Sequence edits in an antibody Fv against a glutaredoxin-like domain

The target was the glutaredoxin-like domain DUF836.

Target sequence: MVTLTFLTRADCHLCETARKAIAEAVAGRDVNVDEIDIDSDDDLSGQYGWDVPVVLLNGRQHSFHRVDTDRLSKALAALGA

Starting Fv, numbered sequentially along each chain: VH: QVQLQESGPGLVKPSETLSLTCTVSGFSITKSPLHWVRQAPGKGLEWLGVIAHGRKSYYNTPFTSRLTISVDTSKNQFSLKLSSVTAADTAVYYCARSSDRYFDHWGQGTLVTVSS VL: EIVLTQSPDFQSVTPKEKVTITCRASQSIDDDLHWYQQKPDQSPKLLIKHASTLQSGIPSRFSGSGSGTDFTLTINSLEAEDAATYYCQQFYDGIITFGQGTKLEIK

The predicted pose of the binder on its target:
């Protein structure tokens, strides 16, 4: 099982676009999606505030700002999902 | 309420370093991306760079060798240093805050003239 | 670098007319396009964000449309106070650029 961590922020236009791409890429796959609002933690907001939305796969950064459904799908398949 | 205010010398000699400070109130400089944007007289807007949440700086390509953006979190200020200036660097310099990829607050701007 | 080209560079218009300003991007930028108004000796002021969302406190006579490469700012029933220079701005891939500006004068 692959854990996809989705780092987001409220009132984030790109985050809504990324959420849709993630939903399409994970559909029918064994993926645990963990959505985290970075403003809940000063360290997260300091580290990722410029980069959101961010996708991590098993803790490693896959993408930032924009999520490509096909690229994410291929990465999930390569990880056995 | 959010306010940004530029300060610094209005006259800089060629080949020297242009140095400006933006004093921020109404929010912490560690909570938003903060930018420098300039406008040469009679010309359009030019983005110089950003310091993101008081931690990481990113610069527009023409300025990567001459520009430093830094912070003083104890004073809630961030600064611009632009080295080796020429007359082409004469401009009004703005500090600005971005939110969700657009600029929602701007300082009043300060004119810097590069002249012998 | 993503180049934004505005049209026209300058327009002299009569109050109460409908005014259309365009911004064309050198590549697709989705809806990552924002509009600003700048009056002489003033800082820019945000009008429209994300191509079409009106900023709080901006009169409803301003509207934006477009996506991809072609964007439009529309001012319905122009008022004298709308005499200004208008800029589009993008932030698609980490480098921010502005259009060259469109100056509106009111007769």
């Amino acid at each position: 099982m692959v854990t996809l961590t989705f780092l987001t922020r409220a009132d984030c236009h790109l985050c809504e676009t990324a959420r849709k791409a993630i939903a399409e890429a994970v559909a029918g796959r064994d993926v645990n999606v963990d959505e985290i609002d970075i403003d809940s933690d000063d360290d997260l907001s300091g580290q990722y505030g410029w980069d959101v939305p961010v996708v991590l796969l098993n803790g490693r950064q896959h993408s930032f700002h924009r999520v490509d459904t096909d690229r994410l799908s291929k990465a999930l398949a390569a990880l056995g999902a | 309420q959010v306010q940004l205010q530029e300060s610094g010398p209005g006259l800089v000699k060629p080949s020297e370093t242009l140095s400006l400070t933006c004093t921020v109130s109404g929010f912490s400089i560690t909570k938003s991306p903060l930018h420098w944007v300039r406008q040469a007289p009679g010309k359009g807007l030019e983005w110089l760079g950003v310091i993101a949440h008081g931690r990481k700086s990113y610069y527009n390509t023409p300025f990567t060798s001459r520009l430093t953006i830094s912070v003083d979190t104890s004073k809630n200020q961030f600064s611009l240093k632009l080295s080796s200036v020429t007359a082409a660097d004469t401009a009004v310099y703005y500090c600005a805050r971005s939110s969700d990829r657009y600029f929602d607050h701007w300082g009043q701007g300060t004119l810097v003239t590069v002249s012998s | 670098e993503i180049v934004l080209t505005q049209s026209p560079d300058f327009q002299s218009v009569t109050p109460k007319e409908k005014v259309t300003i365009t911004c064309r991007a050198s590549q697709s930028i989705d809806d990552d396009l924002h509009w600003y108004q700048q009056k002489p000796d003033q800082s820019p002021k945000l009008l429209i964000k994300h191509a079409s969302t009106l900023q709080s406190g901006i009169p409803s006579r301003f509207s934006g449309s477009g996506s991809g490469t072609d964007f439009t700012l529309t001012i319905n029933s122009l008022e004298a106070e709308d005499a200004a220079t208008y800029y589009c701005q993008q932030f698609y891939d980490g480098i921010i650029t502005f259009g060259q500006g469109t100056k509106l004068e009111i007769k």

All structures and binding outcomes described here came from prediction, and none was measured.

Round 1. The edit light H50N replaced a CDR-L2 histidine that rested against target H13. Against the parent sequence, here the starting Fv, it likely lost on binding. The variant could not be placed on the target with confidence, so its contacts were unknown. Asparagine probably offered target H13 less surface than a flat ring did.

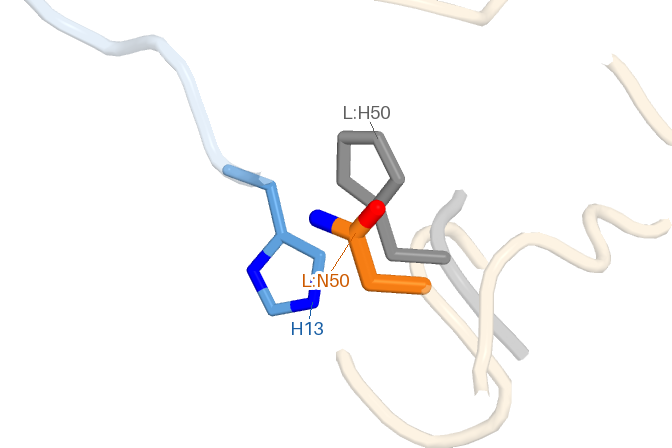
Light H50N beside target H13, with the old side chain in gray, the new one in orange and the target in blue. These views use one predicted model apiece and draw its polar contacts as dashes; a bond that most other predictions lack is treated as absent in the text.

Round 2. Heavy R55Y was combined with light H50N. Heavy R55, in CDR-H2, had formed a salt bridge with target D43 and lain against target G46, while light H50 had touched target H13. With both edits, predicted binding went down. No reliable pose emerged, and because light H50N had already been unfavorable alone, the tyrosine's share was unclear.

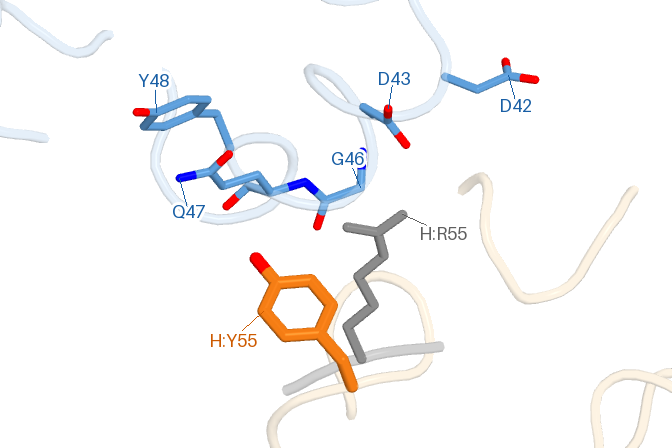
Heavy R55Y, overlaid on the earlier design's pose, with target D42, D43, G46, Q47 and Y48.

Round 3. Heavy P33L in CDR-H1, heavy H53F in CDR-H2 and light H50Y were made together. Heavy P33 had contacted target W50, heavy H53 had hydrogen-bonded to target R9 and touched target G49, and light H50 had met target H13. Compared with the parent sequence, the variant was predicted to bind more strongly, and all three edits were carried forward. Heavy L33 and light Y50 kept the same partners, and heavy F53 lay against target R9, S45 and G49 without the hydrogen bond. Heavy D100 stopped packing against target H13. Added nonpolar surface may have improved the fit, but no single edit could be credited.

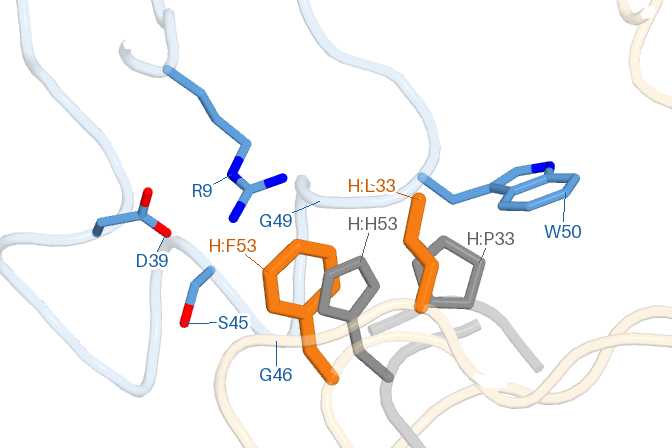
Heavy H53F and P33L with target R9, D39, S45, G46, G49 and W50.

Round 4. Heavy K31I replaced the CDR-H1 lysine that formed a salt bridge with target D42. Predicted binding by this variant trailed far behind that of the parent sequence, and its placement was uncertain. The likely reason was that a positive side chain suited the acidic patch around target D42 much better than a branched hydrocarbon.

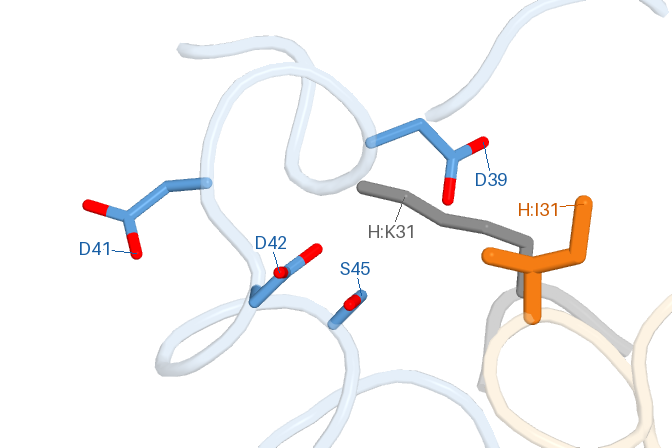
Heavy K31I with target D39, D41, D42 and S45.

Round 5. Heavy K31Q and heavy D100R changed the lysine paired with target D42 and a CDR-H3 aspartate that touched target C12 and hydrogen-bonded to the backbone of target H13. The prediction classed the variant as strongly affinity-reducing and gave no dependable complex. Glutamine lacks lysine's charge, and an arginine side chain cannot accept a backbone hydrogen bond as aspartate can, so either edit could have contributed.

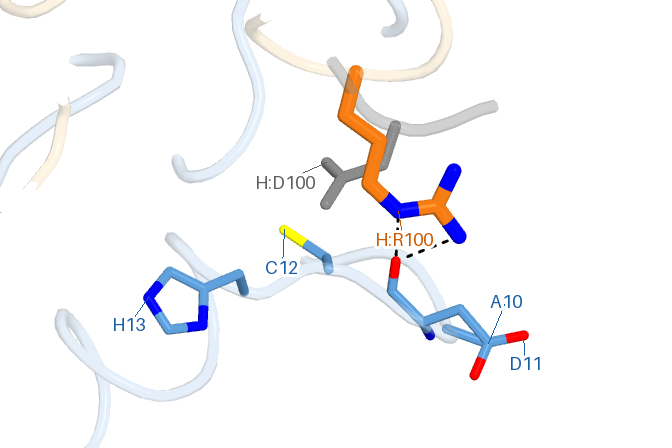
Heavy D100R with target A10, D11, C12 and H13.

Round 6. Heavy F53Y added a hydroxyl to the ring lying against target R9, S45 and G49. By the model's reckoning, the variant was about as good a binder as the parent sequence, which was retained. Heavy Y53 hydrogen-bonded to target R9 and still touched target S45 and G49, while heavy W47 gained contact with target W50. The new bond may only have repaid the cost of removing water from the hydroxyl.

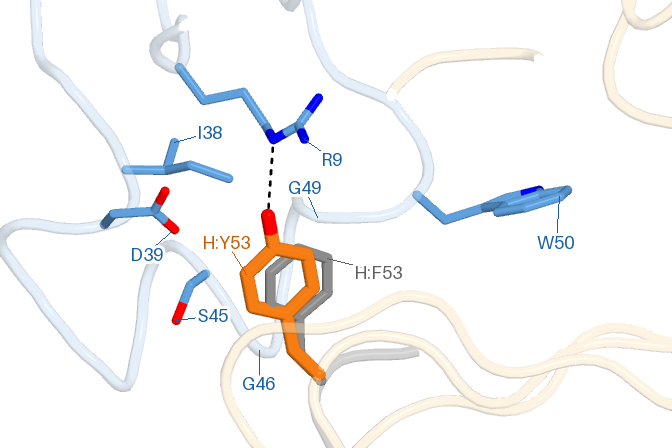
Heavy F53Y with target R9, D39, S45, G46, G49 and W50.

Round 7. Heavy R55Y, Y58L and D100W were introduced together. Heavy R55 had engaged target D43, G46 and the D42 backbone; heavy Y58, in CDR-H2, had leaned on target W50; and heavy D100 had met target C12 and the H13 backbone. Against the parent sequence, the combination likely lost on binding by a wide margin. Without a trustworthy pose, the effects of removing charges, shrinking one side chain and enlarging another could not be separated.

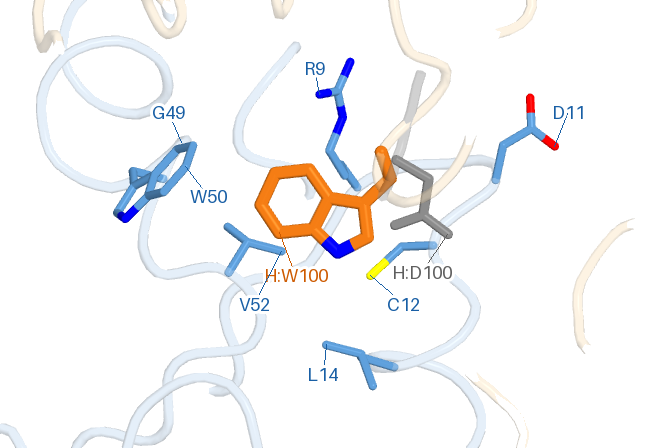
Heavy D100W with target R9, D11, C12, L14, G49, W50 and V52.

Round 8. Heavy F53D put a short acidic side chain in place of the ring that contacted target R9, S45 and G49. Predicted binding went down, and the model settled on no clear arrangement. Although aspartate could in principle pair with target R9, the nearby target D39 may have made a negative charge unwelcome.

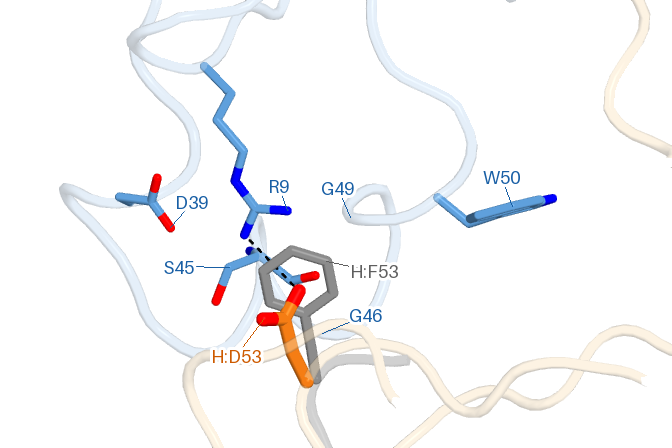
Heavy F53D with target R9, D39, S45, G46, G49 and W50.

Round 9. Heavy Y58D replaced the tyrosine beside target W50. Compared with the parent sequence, modelled binding was far weaker, and no contacts could be reliably assigned. The edit probably stripped aromatic cover from the tryptophan while bringing a negative charge close to target D51.

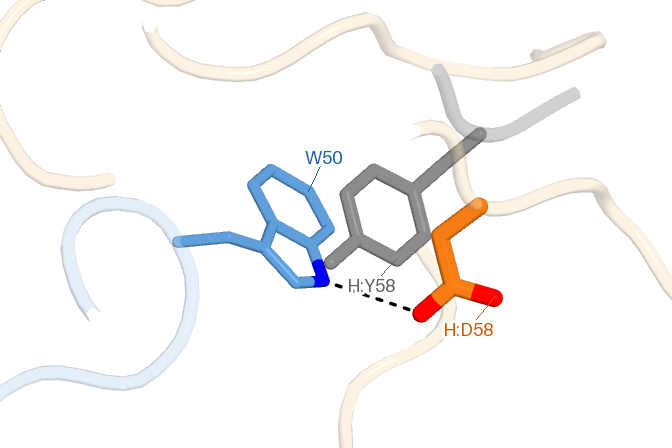
Heavy Y58D with target W50.

Round 10. Heavy R55Q changed the arginine that formed a salt bridge with target D43, hydrogen-bonded to the target D42 backbone and touched target G46. Predicted binding by the variant resembled that of the parent sequence, and the edit was not kept. Glutamine lost the salt bridge but preserved the backbone bond and the packing, suggesting that the charge at this position was dispensable.

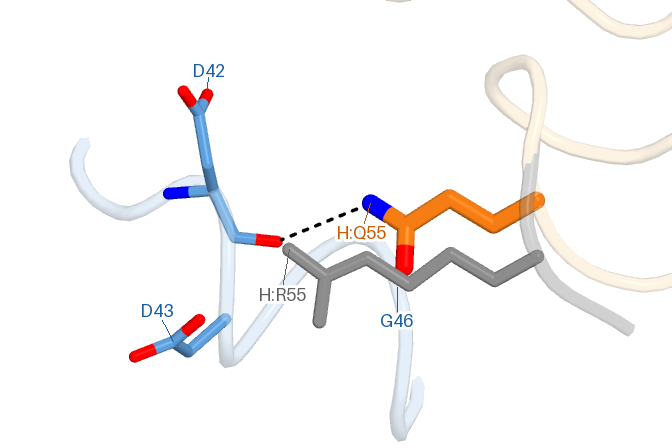
Heavy R55Q with target D42, D43 and G46.

Round 11. Heavy K31E reversed the charge facing target D42, and heavy R55Q again replaced the arginine that reached target D42, D43 and G46. The pair was classed as strongly affinity-reducing in the prediction, with no well-defined pose. Since heavy R55Q alone had been neutral, heavy K31E was the probable cause, plausibly through repulsion from the target's aspartates.

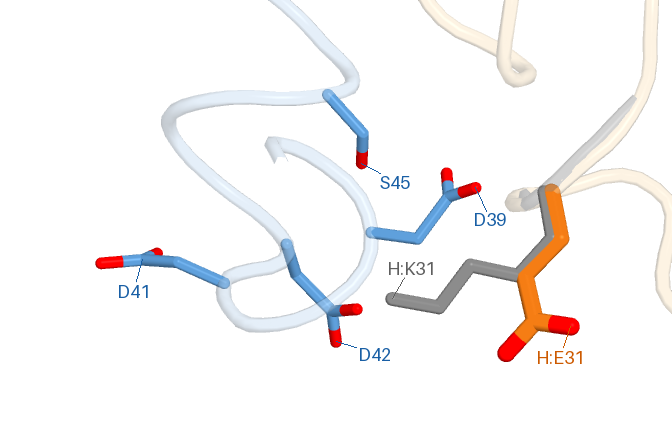
Heavy K31E, overlaid on the earlier design's pose, with target D39, D41, D42 and S45.

Round 12. Heavy Y58M was paired with heavy R101F in CDR-H3. The tyrosine had contacted target W50, and the arginine had lain against target L14, close to the like charge of target R66. By the model's reckoning, the variant was a far weaker binder than the parent sequence. Its geometry was unresolved. Any relief of repulsion was apparently outweighed by losing the tyrosine ring, the arginine or both.

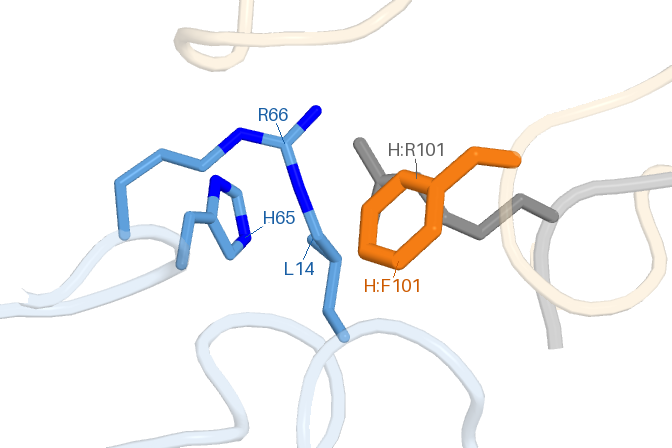
Heavy R101F with target L14, H65 and R66.

Round 13. Light F91N exchanged a CDR-L3 phenylalanine touching target W50 for a smaller, polar residue. Against the parent sequence, it likely won on binding by a wide margin, and it was carried forward. Light N91 still touched target W50, which now also met light I96 and formed a hydrogen bond with the light G94 backbone. Heavy Y58 gained a hydrogen bond to target D51, whereas heavy K56 lost its bond to the target Q47 backbone and heavy D100 left target C12. The bulky phenyl ring may have kept the tryptophan from settling against the rest of CDR-L3.

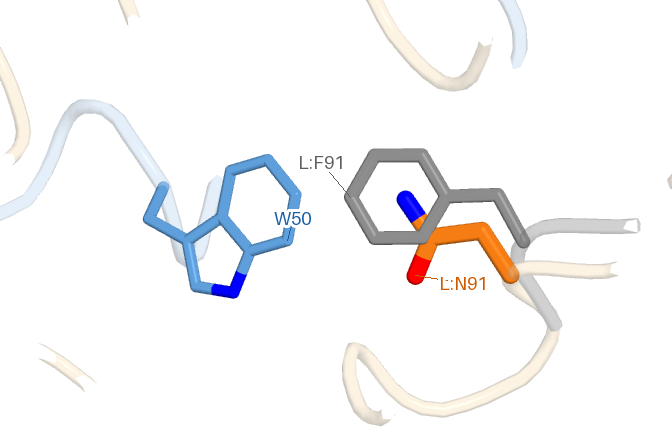
Light F91N with target W50.

Round 14. Heavy L33H, heavy F53H and light Y92D were combined. Heavy L33 had touched target W50, heavy F53 had covered target R9, S45 and G49, and light Y92 in CDR-L3 had held target R66 through packing and a backbone hydrogen bond. Predicted binding fell sharply. Both histidines kept the earlier contacts, with heavy H33 adding a hydrogen bond to the target G49 backbone and heavy H53 one to target S45. Light D92 bonded through its backbone to target H65 and formed a salt bridge with target R66, but light D32 lost its own bridge to that arginine. Burying polar groups near target W50 or crowding acids around target R66 may have cost more than the new bonds returned.

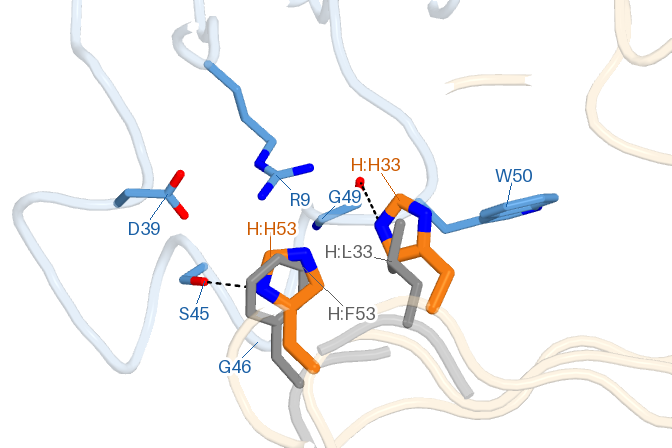
Heavy F53H and L33H with target R9, D39, S45, G46, G49 and W50.

Round 15. Heavy F53N replaced the ring against target R9, S45 and G49, while light Y50H restored the starting residue at the contact with target H13. Compared with the parent sequence, computed binding was stronger, and both edits were kept. Heavy N53 hydrogen-bonded to target R9 and touched target S45, and light H50 stayed on target H13. Heavy A52 reached target G49, heavy K56 formed a salt bridge with target D51, heavy D100 regained target C12, and heavy R101 no longer sat close to target R66. However, heavy K31 lost its bridge to target D42, and light N91 left target W50. A small neutral amide may have allowed a favorable shift across the interface, although neither edit was tested alone.

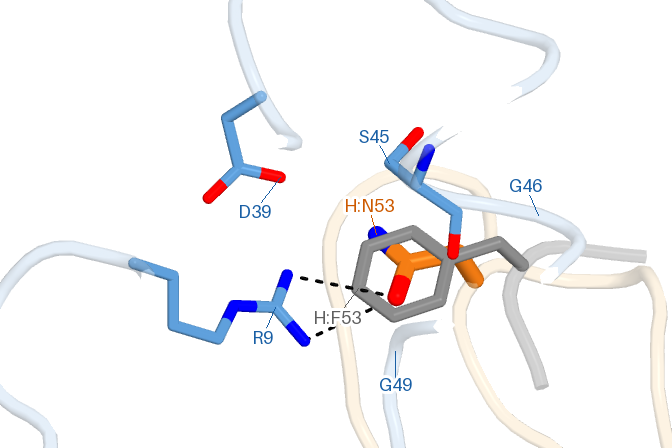
Heavy F53N with target R9, D39, S45, G46 and G49.

Round 16. Heavy D100F accompanied light D31Q and D32Q in CDR-L1. Heavy D100 had contacted target C12 and the H13 backbone, light D31 had packed against and hydrogen-bonded to target H13, and light D32 had paired with target R66. Predicted binding trailed that of the parent sequence by a large margin. Heavy F100 lay against target C12, L14 and V52, light Q31 only grazed target H13, and light Q32 bonded to that histidine and touched target L14. Heavy R101 traded target L14 for a hydrogen bond to target H65. The salt bridges from light D30 and D32 to target R66 and from heavy K56 to target D51 disappeared, which probably outweighed the added packing.

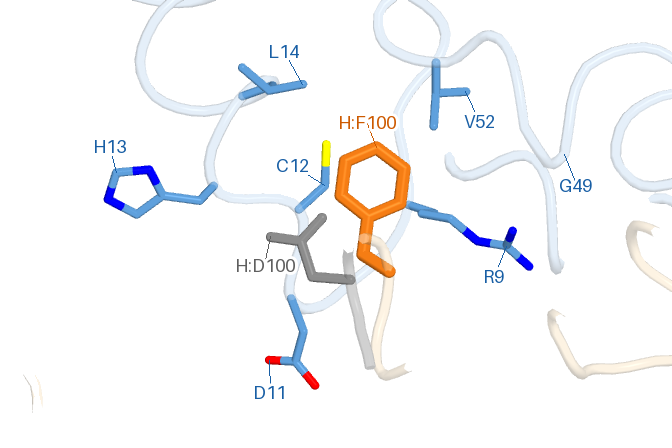
Heavy D100F with target R9, D11, C12, H13, L14, G49 and V52.

Round 17. Heavy D100R and light D30P replaced the aspartate at target C12 and H13 and a CDR-L1 aspartate paired with target R66. The prediction classed this variant as strongly affinity-reducing and yielded no credible pose. The charge reversal, the removal of a partner for target R66 and proline's constraint on the loop were all plausible causes.

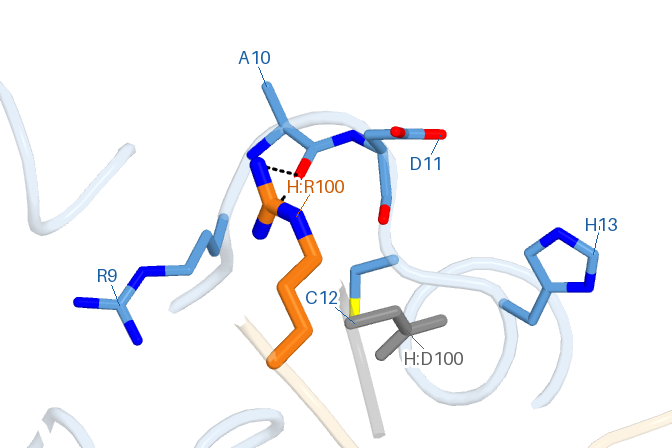
Heavy D100R with target R9, A10, D11, C12 and H13.

The best design overall came from round 15 and was predicted to bind far better than the start. It carried heavy P33L, heavy H53N and light F91N.

Final Fv: VH: QVQLQESGPGLVKPSETLSLTCTVSGFSITKSLLHWVRQAPGKGLEWLGVIANGRKSYYNTPFTSRLTISVDTSKNQFSLKLSSVTAADTAVYYCARSSDRYFDHWGQGTLVTVSS VL: EIVLTQSPDFQSVTPKEKVTITCRASQSIDDDLHWYQQKPDQSPKLLIKHASTLQSGIPSRFSGSGSGTDFTLTINSLEAEDAATYYCQQNYDGIITFGQGTKLEIK

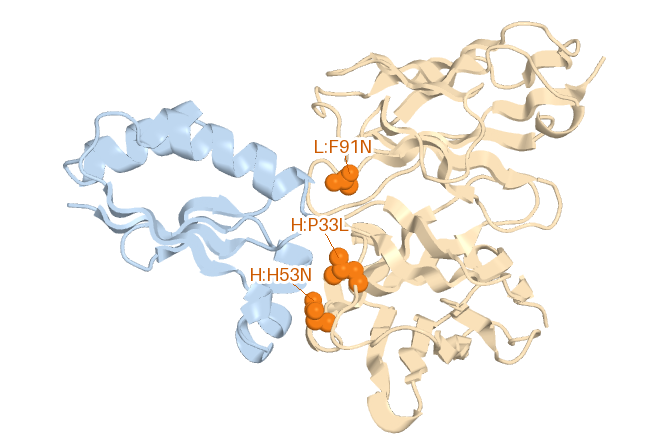
The final complex, with the target in pale blue, the binder in pale orange and the side chains that differ from the start as orange spheres.

The predictions favored a largely nonpolar enclosure for target W50, built from heavy L33, H35, V50, Y58 and R101 and light I96, with a hydrogen bond from the light G94 backbone. Room appeared to matter too, since asparagine was much preferred to phenylalanine at light 91. Heavy R101 also bonded to the backbone of target W50 and V52. Around this center, the favored residues were a neutral side chain at heavy 53 facing target R9, a long hydrogen-bond donor at heavy 55, and a ring at light 50 against target H13.

The favored charges complemented the target: lysines at heavy 31 and 56 on its acidic side, and aspartates at light 30 and 32 for target R66. The heavy K31 salt bridge was absent from the final model, so general charge matching may have mattered more than that pairing. Aspartates at heavy 100 and light 31 supplied hydrogen bonds to target H13, although all of these aspartates were only ever edited alongside other positions. The predictions argued against acids at heavy 31, 53 or 58, isoleucine at heavy 31, asparagine at light 50, and combinations that gave up the existing salt bridges to target R66 or the aspartate at heavy 100.